A leucine exposed on one of the target's helices sits at the centre of this site, with a tyrosine beside it and charged side chains all around. The target is a RimJ/RimL family protein N-acetyltransferase from Flavobacterium, and the binder is an 82-residue minibinder. All structures and binding outcomes here are computed predictions, not measurements.

Target: MSNIKIDTERVFSKPLDILDYEFIYKLLNTEGWKRFIGDRNIHSNEEAKLYIDKIEKAENIKYFVITEKKTHKKIGLFTIIKREFLNHPDIGFAFLPEFNGKGFAYETSKAFMEILSKEHSGLSAITNLDNVNSIKLLKKLGLKFKEVINENDEQLNLFEIEF

Starting binder: SEEADERLASEASPERRRLYGLMMEAKARGDRATVKRLFRQYLAALPGASVEEVRAVFRFLDRKGLTEVMGFVDEDLKVRRQ

A model of the two together, with the target as the first chain:
């Protein structure tokens, strides 16, 4: 997962950098992140910096900060994770609440998927069973439900796409 | 260097030196909860550090096996949902 970069109508991406710590602290403490992704227990800017440092050093995890061109504000995150129990890389996204429901997640994800389709035979995504908005988006992106999986005593949807 | 990283991490202030010592004692007895509590206090003692200094401190703490107490990467691998 080398130098992946998107540049769309409304957004561009950059690899996560330790200077993004204020944005990471804010995003990971939103209600949406805690409910659907999971509380990372980040209680300070210093802890956010450590979180980023750990992500940067993890070879199987890539985070990309999504910036809105109009305002130059950081608005979301796109993630790519290689998981041992999955056939394909796991993609994910999260946006600040004020940027939900405006097509940013679709625009971002579609652009990343176009690049990833050139290097991977497929992609996976995992959702909470009741994350209706994420499920709808994944279907719109062309991913198909595969099965319910059990991880850490939780049942989750597994979606996949083959290229 | 490892020596420069150690100087920044444990010798830069009396507070950081004290907390580091206490963390290593708690780690040696397997008391993860105490290590985590002290680790958060240690991080709170870093304000004003440059990115370069912060990275050096994190490298040192990694080498001592202290940063894993926060479980950050493990959480990303355990639960990933949208």
């Amino acid at each position: 997962m080398s130098n992946i970069k998107i540049d769309t109508e409304r957004v561009f991406s950059k690899p996560l950098d330790i200077l993004d710590y204020e944005f990471i602290y804010k995003l990971l403490n939103t209600e949406g992140w805690k409910r659907f992704i999971g509380d990372r227990n980040i209680h300070s800017n210093e802890e956010a910096k450590l979180y980023i440092d750990k992500i940067e050093k993890a070879e199987n995890i890539k985070y990309f900060v999504i910036t809105e061109k109009k305002t130059h504000k950081k608005i979301g995150l796109f993630t790519i994770i290689k998981r041992e129990f999955l056939n394909h890389p796991d993609i994910g996204f999260a946006f600040l609440p004020e940027f939900n429901g405006k097509g940013f997640a679709y625009e971002t994800s579609k652009a990343f998927m176009e690049i990833l389709s050139k290097e991977h035979s497929g992609l996976s995504a995992i959702t909470n069973l009741d994350n209706v908005n994420s499920i709808k988006l994944l279907k719109k992106l062309g991913l198909k439900f595969k099965e319910v999986i059990n991880e850490n005593d939780e049942q989750l949807n597994l979606f996949e796409i083959e290229f | 260097s490892e020596e420069a990283d150690e100087r920044l991490a444990s010798e830069a202030s009396p507070e950081r030196r004290r907390l580091y010592g206490l963390m290593m004692e708690a780690k040696a007895r397997g008391d993860r909860a105490t290590v985590k509590r002290l680790f958060r206090q240690y991080l709170a003692a870093l304000p004003g550090a440059s990115v370069e200094e912060v990275r050096a401190v994190f490298r040192f703490l990694d080498r001592k096996g202290l940063t894993e107490v926060m479980g950050f990467v493990d959480e990303d691998l355990k639960v990933r949902r949208q």

At the start, binder F39, F58, T67 and F72 surround that leucine, target L50. Binder R40, R55, D62 and D76 form salt bridges, and the C-terminal tail reaches toward target I126 and N131. Each round edits the incumbent, meaning the best design so far.

## Round 1: F58L/V79E

The F58L/V79E form is predicted to grip the target far less tightly. In the incumbent, F58 in helix 4 lies against target K49, L50 and D53, while V79 in the tail grazes target R83 and N152. The variant cannot be placed reliably, so its contacts are unknown. A new carboxylate near target E151 and E154 could be repelled, but either edit may be responsible. The starting design stays.

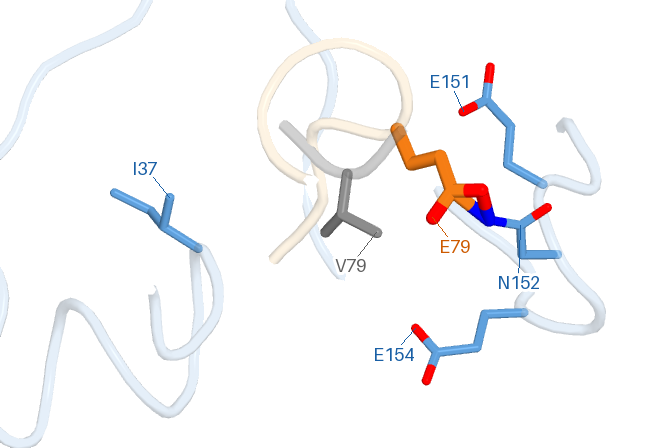
V79E near target I37, E151, N152 and E154, with the old side chain gray, the new one orange and target residues blue. In every panel, a dashed line is a polar contact in that particular model; the description keeps to bonds found in a majority of the models.

## Round 2: E68G/E75A

For E68G/E75A, the computed outcome is essentially no change in binding. Binder position 68 only brushes target K54 either way, and alanine at 75 rests against target R40 as the glutamate does. Neither carboxylate seems essential, and the edits are not kept.

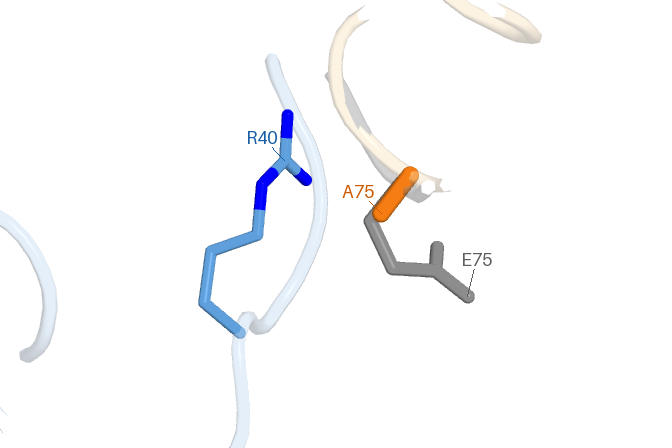
E75A beside target R40.

## Round 3: F72W/L77S

F72W/L77S has a predicted affinity similar to the incumbent's. In helix 6, tryptophan keeps the phenylalanine's contacts with target I42, L50 and Y51, adds target R40 and E47, and hydrogen-bonds to that arginine's backbone. Binder S77 retains a backbone hydrogen bond to target R83 and adds a hydrogen bond to N60. A larger aromatic apparently fits, but the extra contacts bring no clear gain, so the incumbent stands.

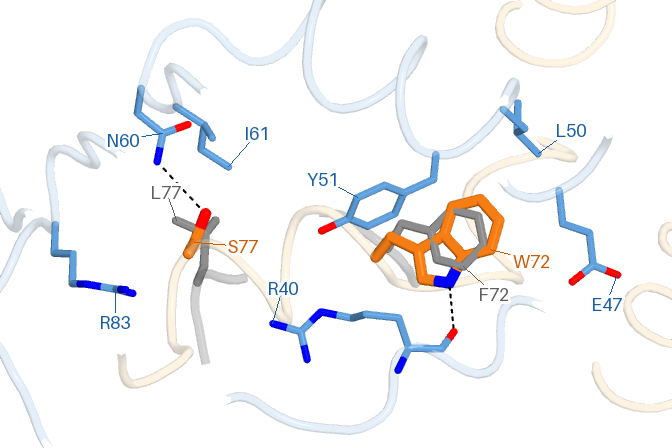
F72W and L77S among target R40, E47, L50, Y51, N60, I61 and R83.

## Round 4: A49V/V54T

Relative to the incumbent, A49V/V54T is expected to bind better. Binder position 49, in a loop, has no stable target contact before or after. Position 54 in helix 4 goes from grazing target I18 and K49 to grazing K49 alone. Elsewhere, binder P47 now meets target E46, and binder M70 meets target E47. The edited residues' own contacts don't explain the gain, which may be indirect. Both edits carry forward.

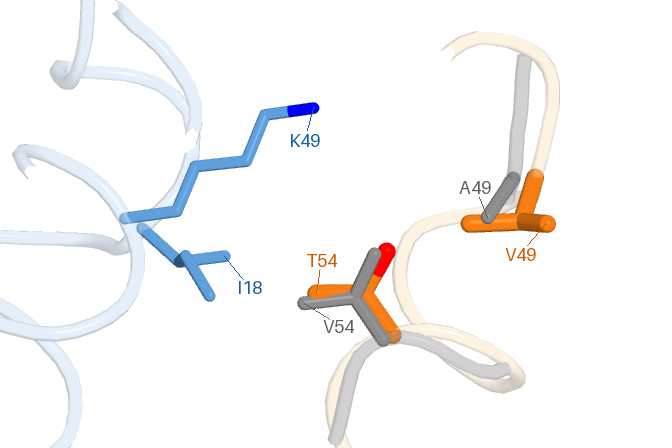
A49V and V54T with target I18 and K49.

## Round 5: P47E/F58L

The binder bearing P47E/F58L is modelled to stick about as well as the incumbent. The new glutamate makes only marginal contact with target E46, where proline packs. Leucine at 58 loses target K49 but still covers L50 and D53, so a smaller hydrophobe seems adequate. That points toward V79E as the trouble in round 1, without proving it. Neither edit is kept.

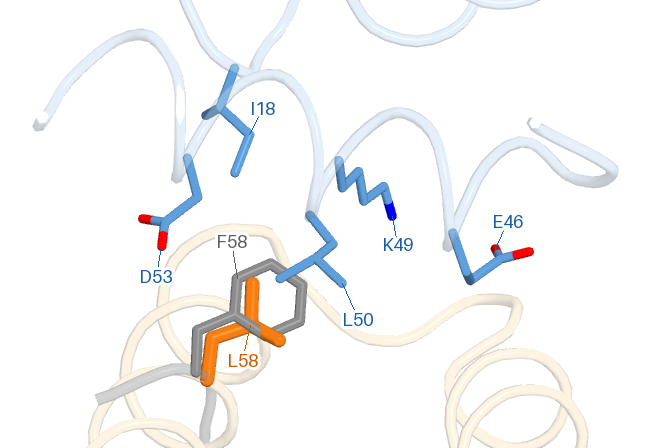
F58L with target I18, E46, K49, L50 and D53.

## Round 6: P47S/E75A

The P47S/E75A form is predicted to grip more tightly. Serine only skims target E46, and A75 preserves the contact with target R40. In the tail, binder R81 gains target I126, while Q82 gains target I37 and a backbone hydrogen bond to S134. Binder R40 and M70 lose packing against target E47. Replacing proline may let the loop relax, but earlier pairs containing P47E or E75A change little, so the credit is unclear. This becomes the incumbent.

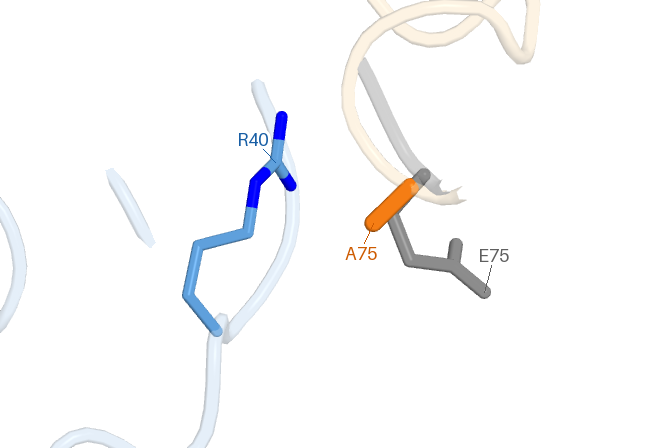
E75A next to target R40.

## Round 7: V35E/T54V

The computed outcome of V35E/T54V is an improvement in binding. Position 35 in helix 3 makes no lasting target contact in either form, and restoring valine at 54 removes a faint touch on target K49. Binder S47 now hydrogen-bonds to target E46, while the tail gives up some packing. These contacts offer no clear explanation. Both edits carry forward, undoing V54T.

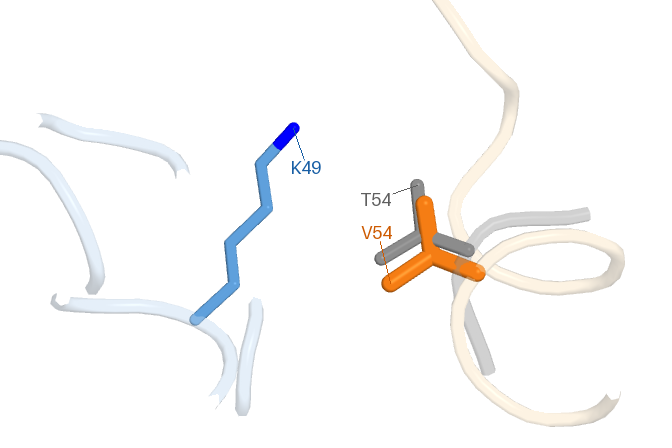
T54V near target K49.

## Round 8: L43E/Q82K

Predicted affinity for L43E/Q82K is far lower than the incumbent's. Binder L43 in helix 3 rests against target E47, so a glutamate there would plausibly be repelled. The terminal Q82 uses its backbone to hydrogen-bond to target F36 and N131, which lysine could do in principle. With no dependable placement for the variant, neither edit can be singled out. Both are dropped.

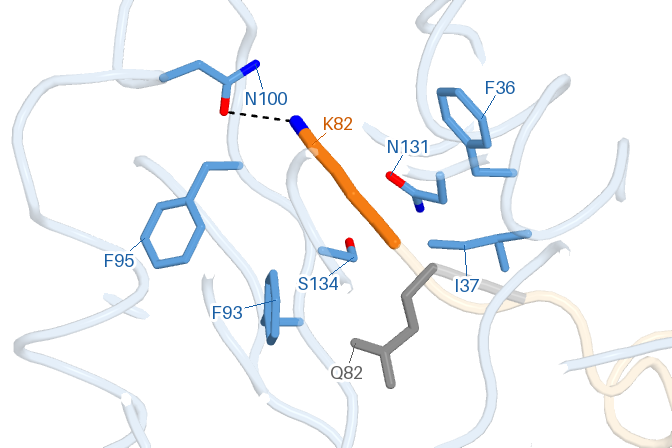
Q82K among target F36, I37, F93, F95, N100, N131 and S134.

## Round 9: F72G/L77Y

Compared with the incumbent, F72G/L77Y is expected to bind worse. Glycine gives up the ring's packing on target I42, L50 and Y51, and tyrosine at 77 loses the backbone hydrogen bond to target R83. Salt bridges to target D53 and K54 also go, although K54 picks up hydrogen bonds to the binder's backbone. Uncovering the hydrophobic patch is a likely cost, and glycine may also loosen helix 6. The incumbent stays.

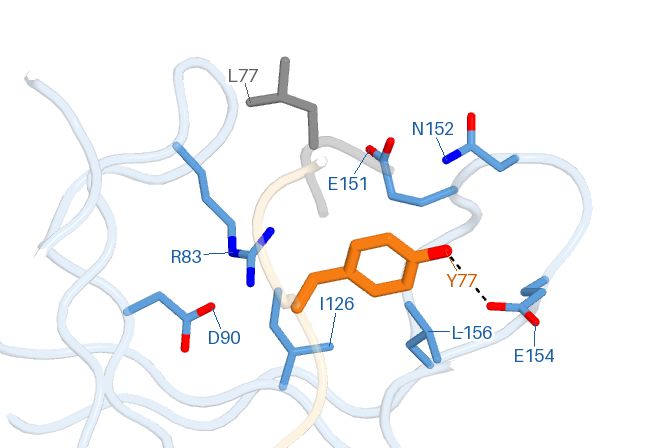
L77Y near target R83, D90, I126, E151, N152, E154 and L156, with the incumbent laid onto the variant's pose.

## Round 10: R40N/R80F

With R40N/R80F, the binder is modelled to stick far worse. Binder R40 in helix 3 forms a salt bridge with target E47 and hydrogen-bonds to target H43 and the N41 backbone. Asparagine, shorter and neutral, hardly reaches E47.

Binder R80 lies on target I81, close to the like charges of target R40 and R83. Phenylalanine removes that charge but makes only glancing contacts around target F93 and F95. The binder shifts on the target, and its D76 loses the salt bridge to target R40. Neither edit is kept.

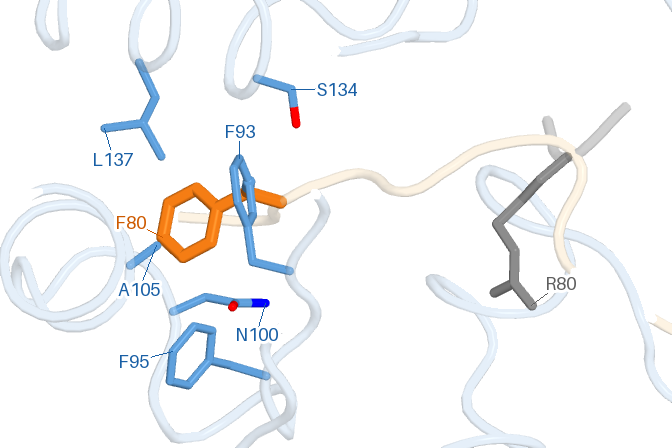
R80F near target F93, F95, N100, A105, S134 and L137, with the incumbent laid onto the variant's pose.

## Round 11: R40N/A75D

The R40N/A75D form is predicted to grip far less tightly. Asparagine again forfeits the network with target N41, H43 and E47. Aspartate at 75 loses contact with target R40 despite their opposite charges. Two large losses sharing R40N suggest that the binder's arginine is an anchor, though that edit is never made alone. The incumbent holds.

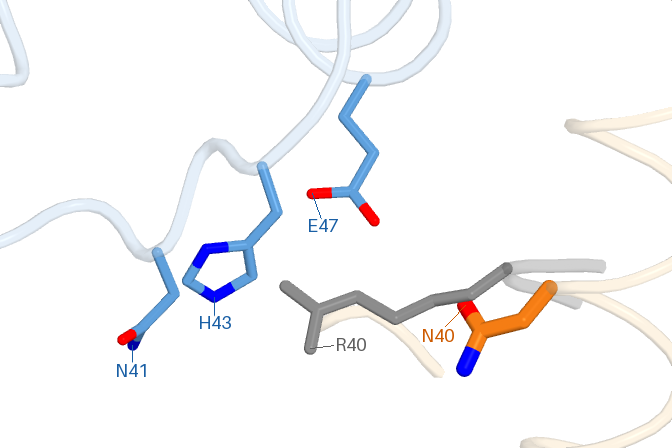
R40N facing target N41, H43 and E47.

## Round 12: G48M/V79I

For G48M/V79I, the computed outcome is a large loss of binding. By now, binder V79 nestles against target I126, E151 and L156, and isoleucine keeps these while adding F85. In the loop, methionine at 48 trades a light touch on target E46 for a backbone hydrogen bond to target K49, and binder S47 loses its bond to E46. The contacts don't account for so large a drop. The loop may need glycine's flexibility, or the tail may be crowded. Both edits are discarded.

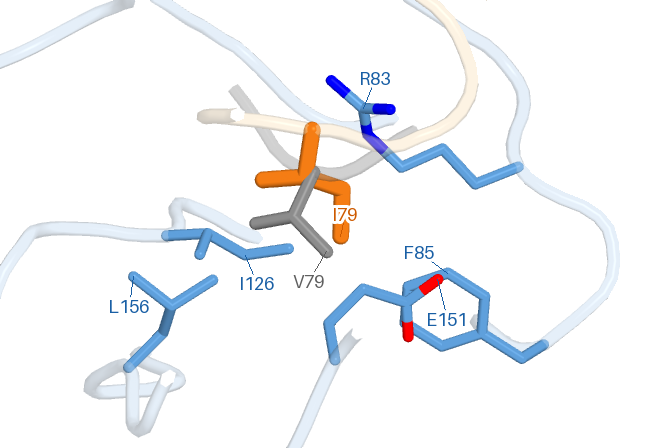
V79I among target R83, F85, I126, E151 and L156.

## Round 13: R59Q/F72V

R59Q/F72V comes out far lower in predicted affinity. Binder R59 in helix 4 has only a slight contact with target K57 to lose. Valine at 72, however, no longer reaches target I42, L50 or Y51, and binder T67 also comes off L50. Together with the tryptophan and glycine variants, this suggests that the patch needs a large side chain such as an aromatic. The incumbent is unchanged.

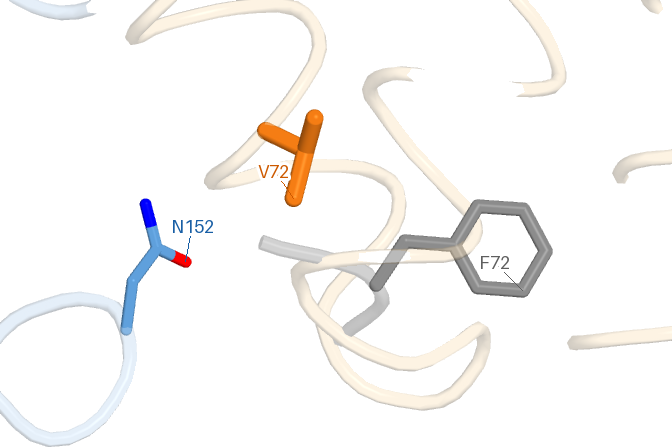
F72V with target N152, the incumbent laid onto the variant's pose.

## Round 14: L43N/T67N

Against the incumbent, L43N/T67N is expected to bind far worse. Binder L43 leans on target E47, while T67 in helix 5 both touches target L50 and hydrogen-bonds to K54. Asparagine offers less nonpolar surface at either spot, which may matter, but the variant has no trustworthy bound arrangement to inspect. The edits are dropped.

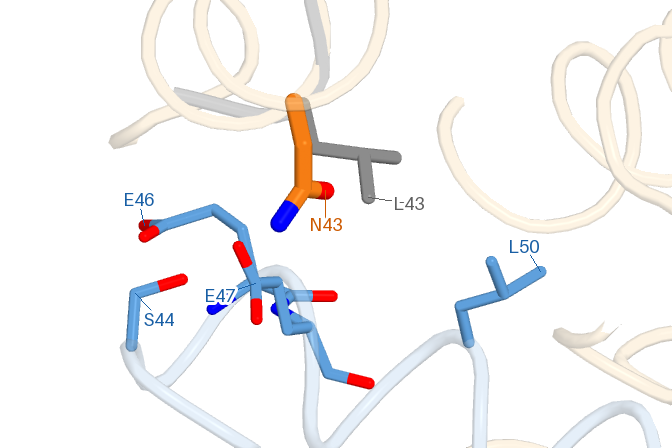
L43N near target S44, E46, E47 and L50, with the variant laid onto the incumbent's pose.

## Round 15: M70F/L77I

The binder bearing M70F/L77I is modelled to stick less well. Phenylalanine in helix 5 presses on target L50, which methionine only brushes. Isoleucine at 77 gains target I61 but loses the backbone hydrogen bond to R83 that leucine and serine both support. The tyrosine variant loses that bond too, so it may matter more than added packing. Neither edit is kept.

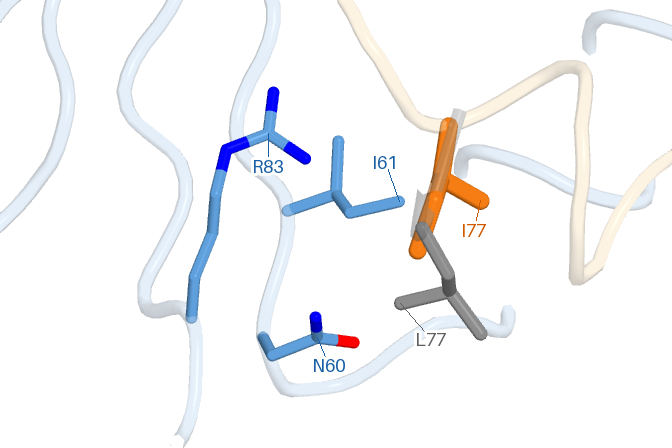
L77I beside target N60, I61 and R83.

## What this target wants

The best design is the one from round 7, carrying V35E/P47S/A49V/E75A, and it is predicted to bind far better than the start.

Final binder: SEEADERLASEASPERRRLYGLMMEAKARGDRATEKRLFRQYLAALSGVSVEEVRAVFRFLDRKGLTEVMGFVDADLKVRRQ

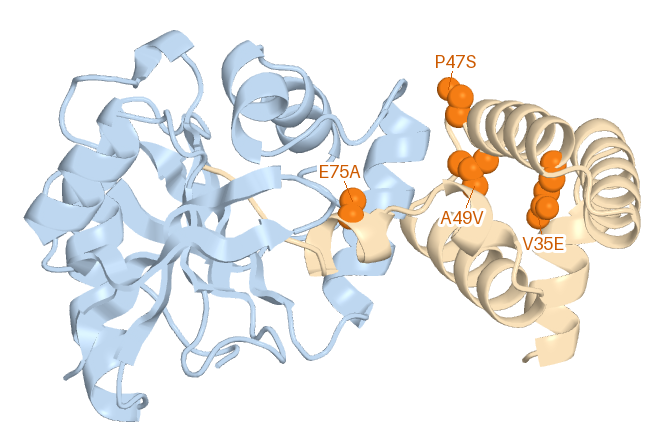
The final complex, with the target pale blue, the binder pale orange and side chains that differ from the start as orange spheres.

The predictions favor a hydrophobic cover over target L50, built from binder F39, F58, T67 and F72. Position 72 appears to need a large aromatic, whereas 58 tolerates leucine. Alongside, they favor arginine at binder 40 to engage target N41, H43 and E47, and leucine at 43. The salt bridges from binder R55 to target D53 and E56, from D62 to target K54 and K57, and from D76 to target R40 complete this face, though no edit tests them directly.

Toward the binder's tail, the favored arrangement keeps the backbone of 77 bonded to target R83 and a valine at 79 against target I126, E151 and L156. The predicted gains all come from edits at the interface's edge or away from it.

Because the edits come in pairs, the cautions are inferences. The predictions disfavor small residues at binder 72, polar ones at 43, a short neutral residue at 40, an acid at 79, and enlarging 48 and 79 together. Extra contacts alone are no assurance of better predicted binding.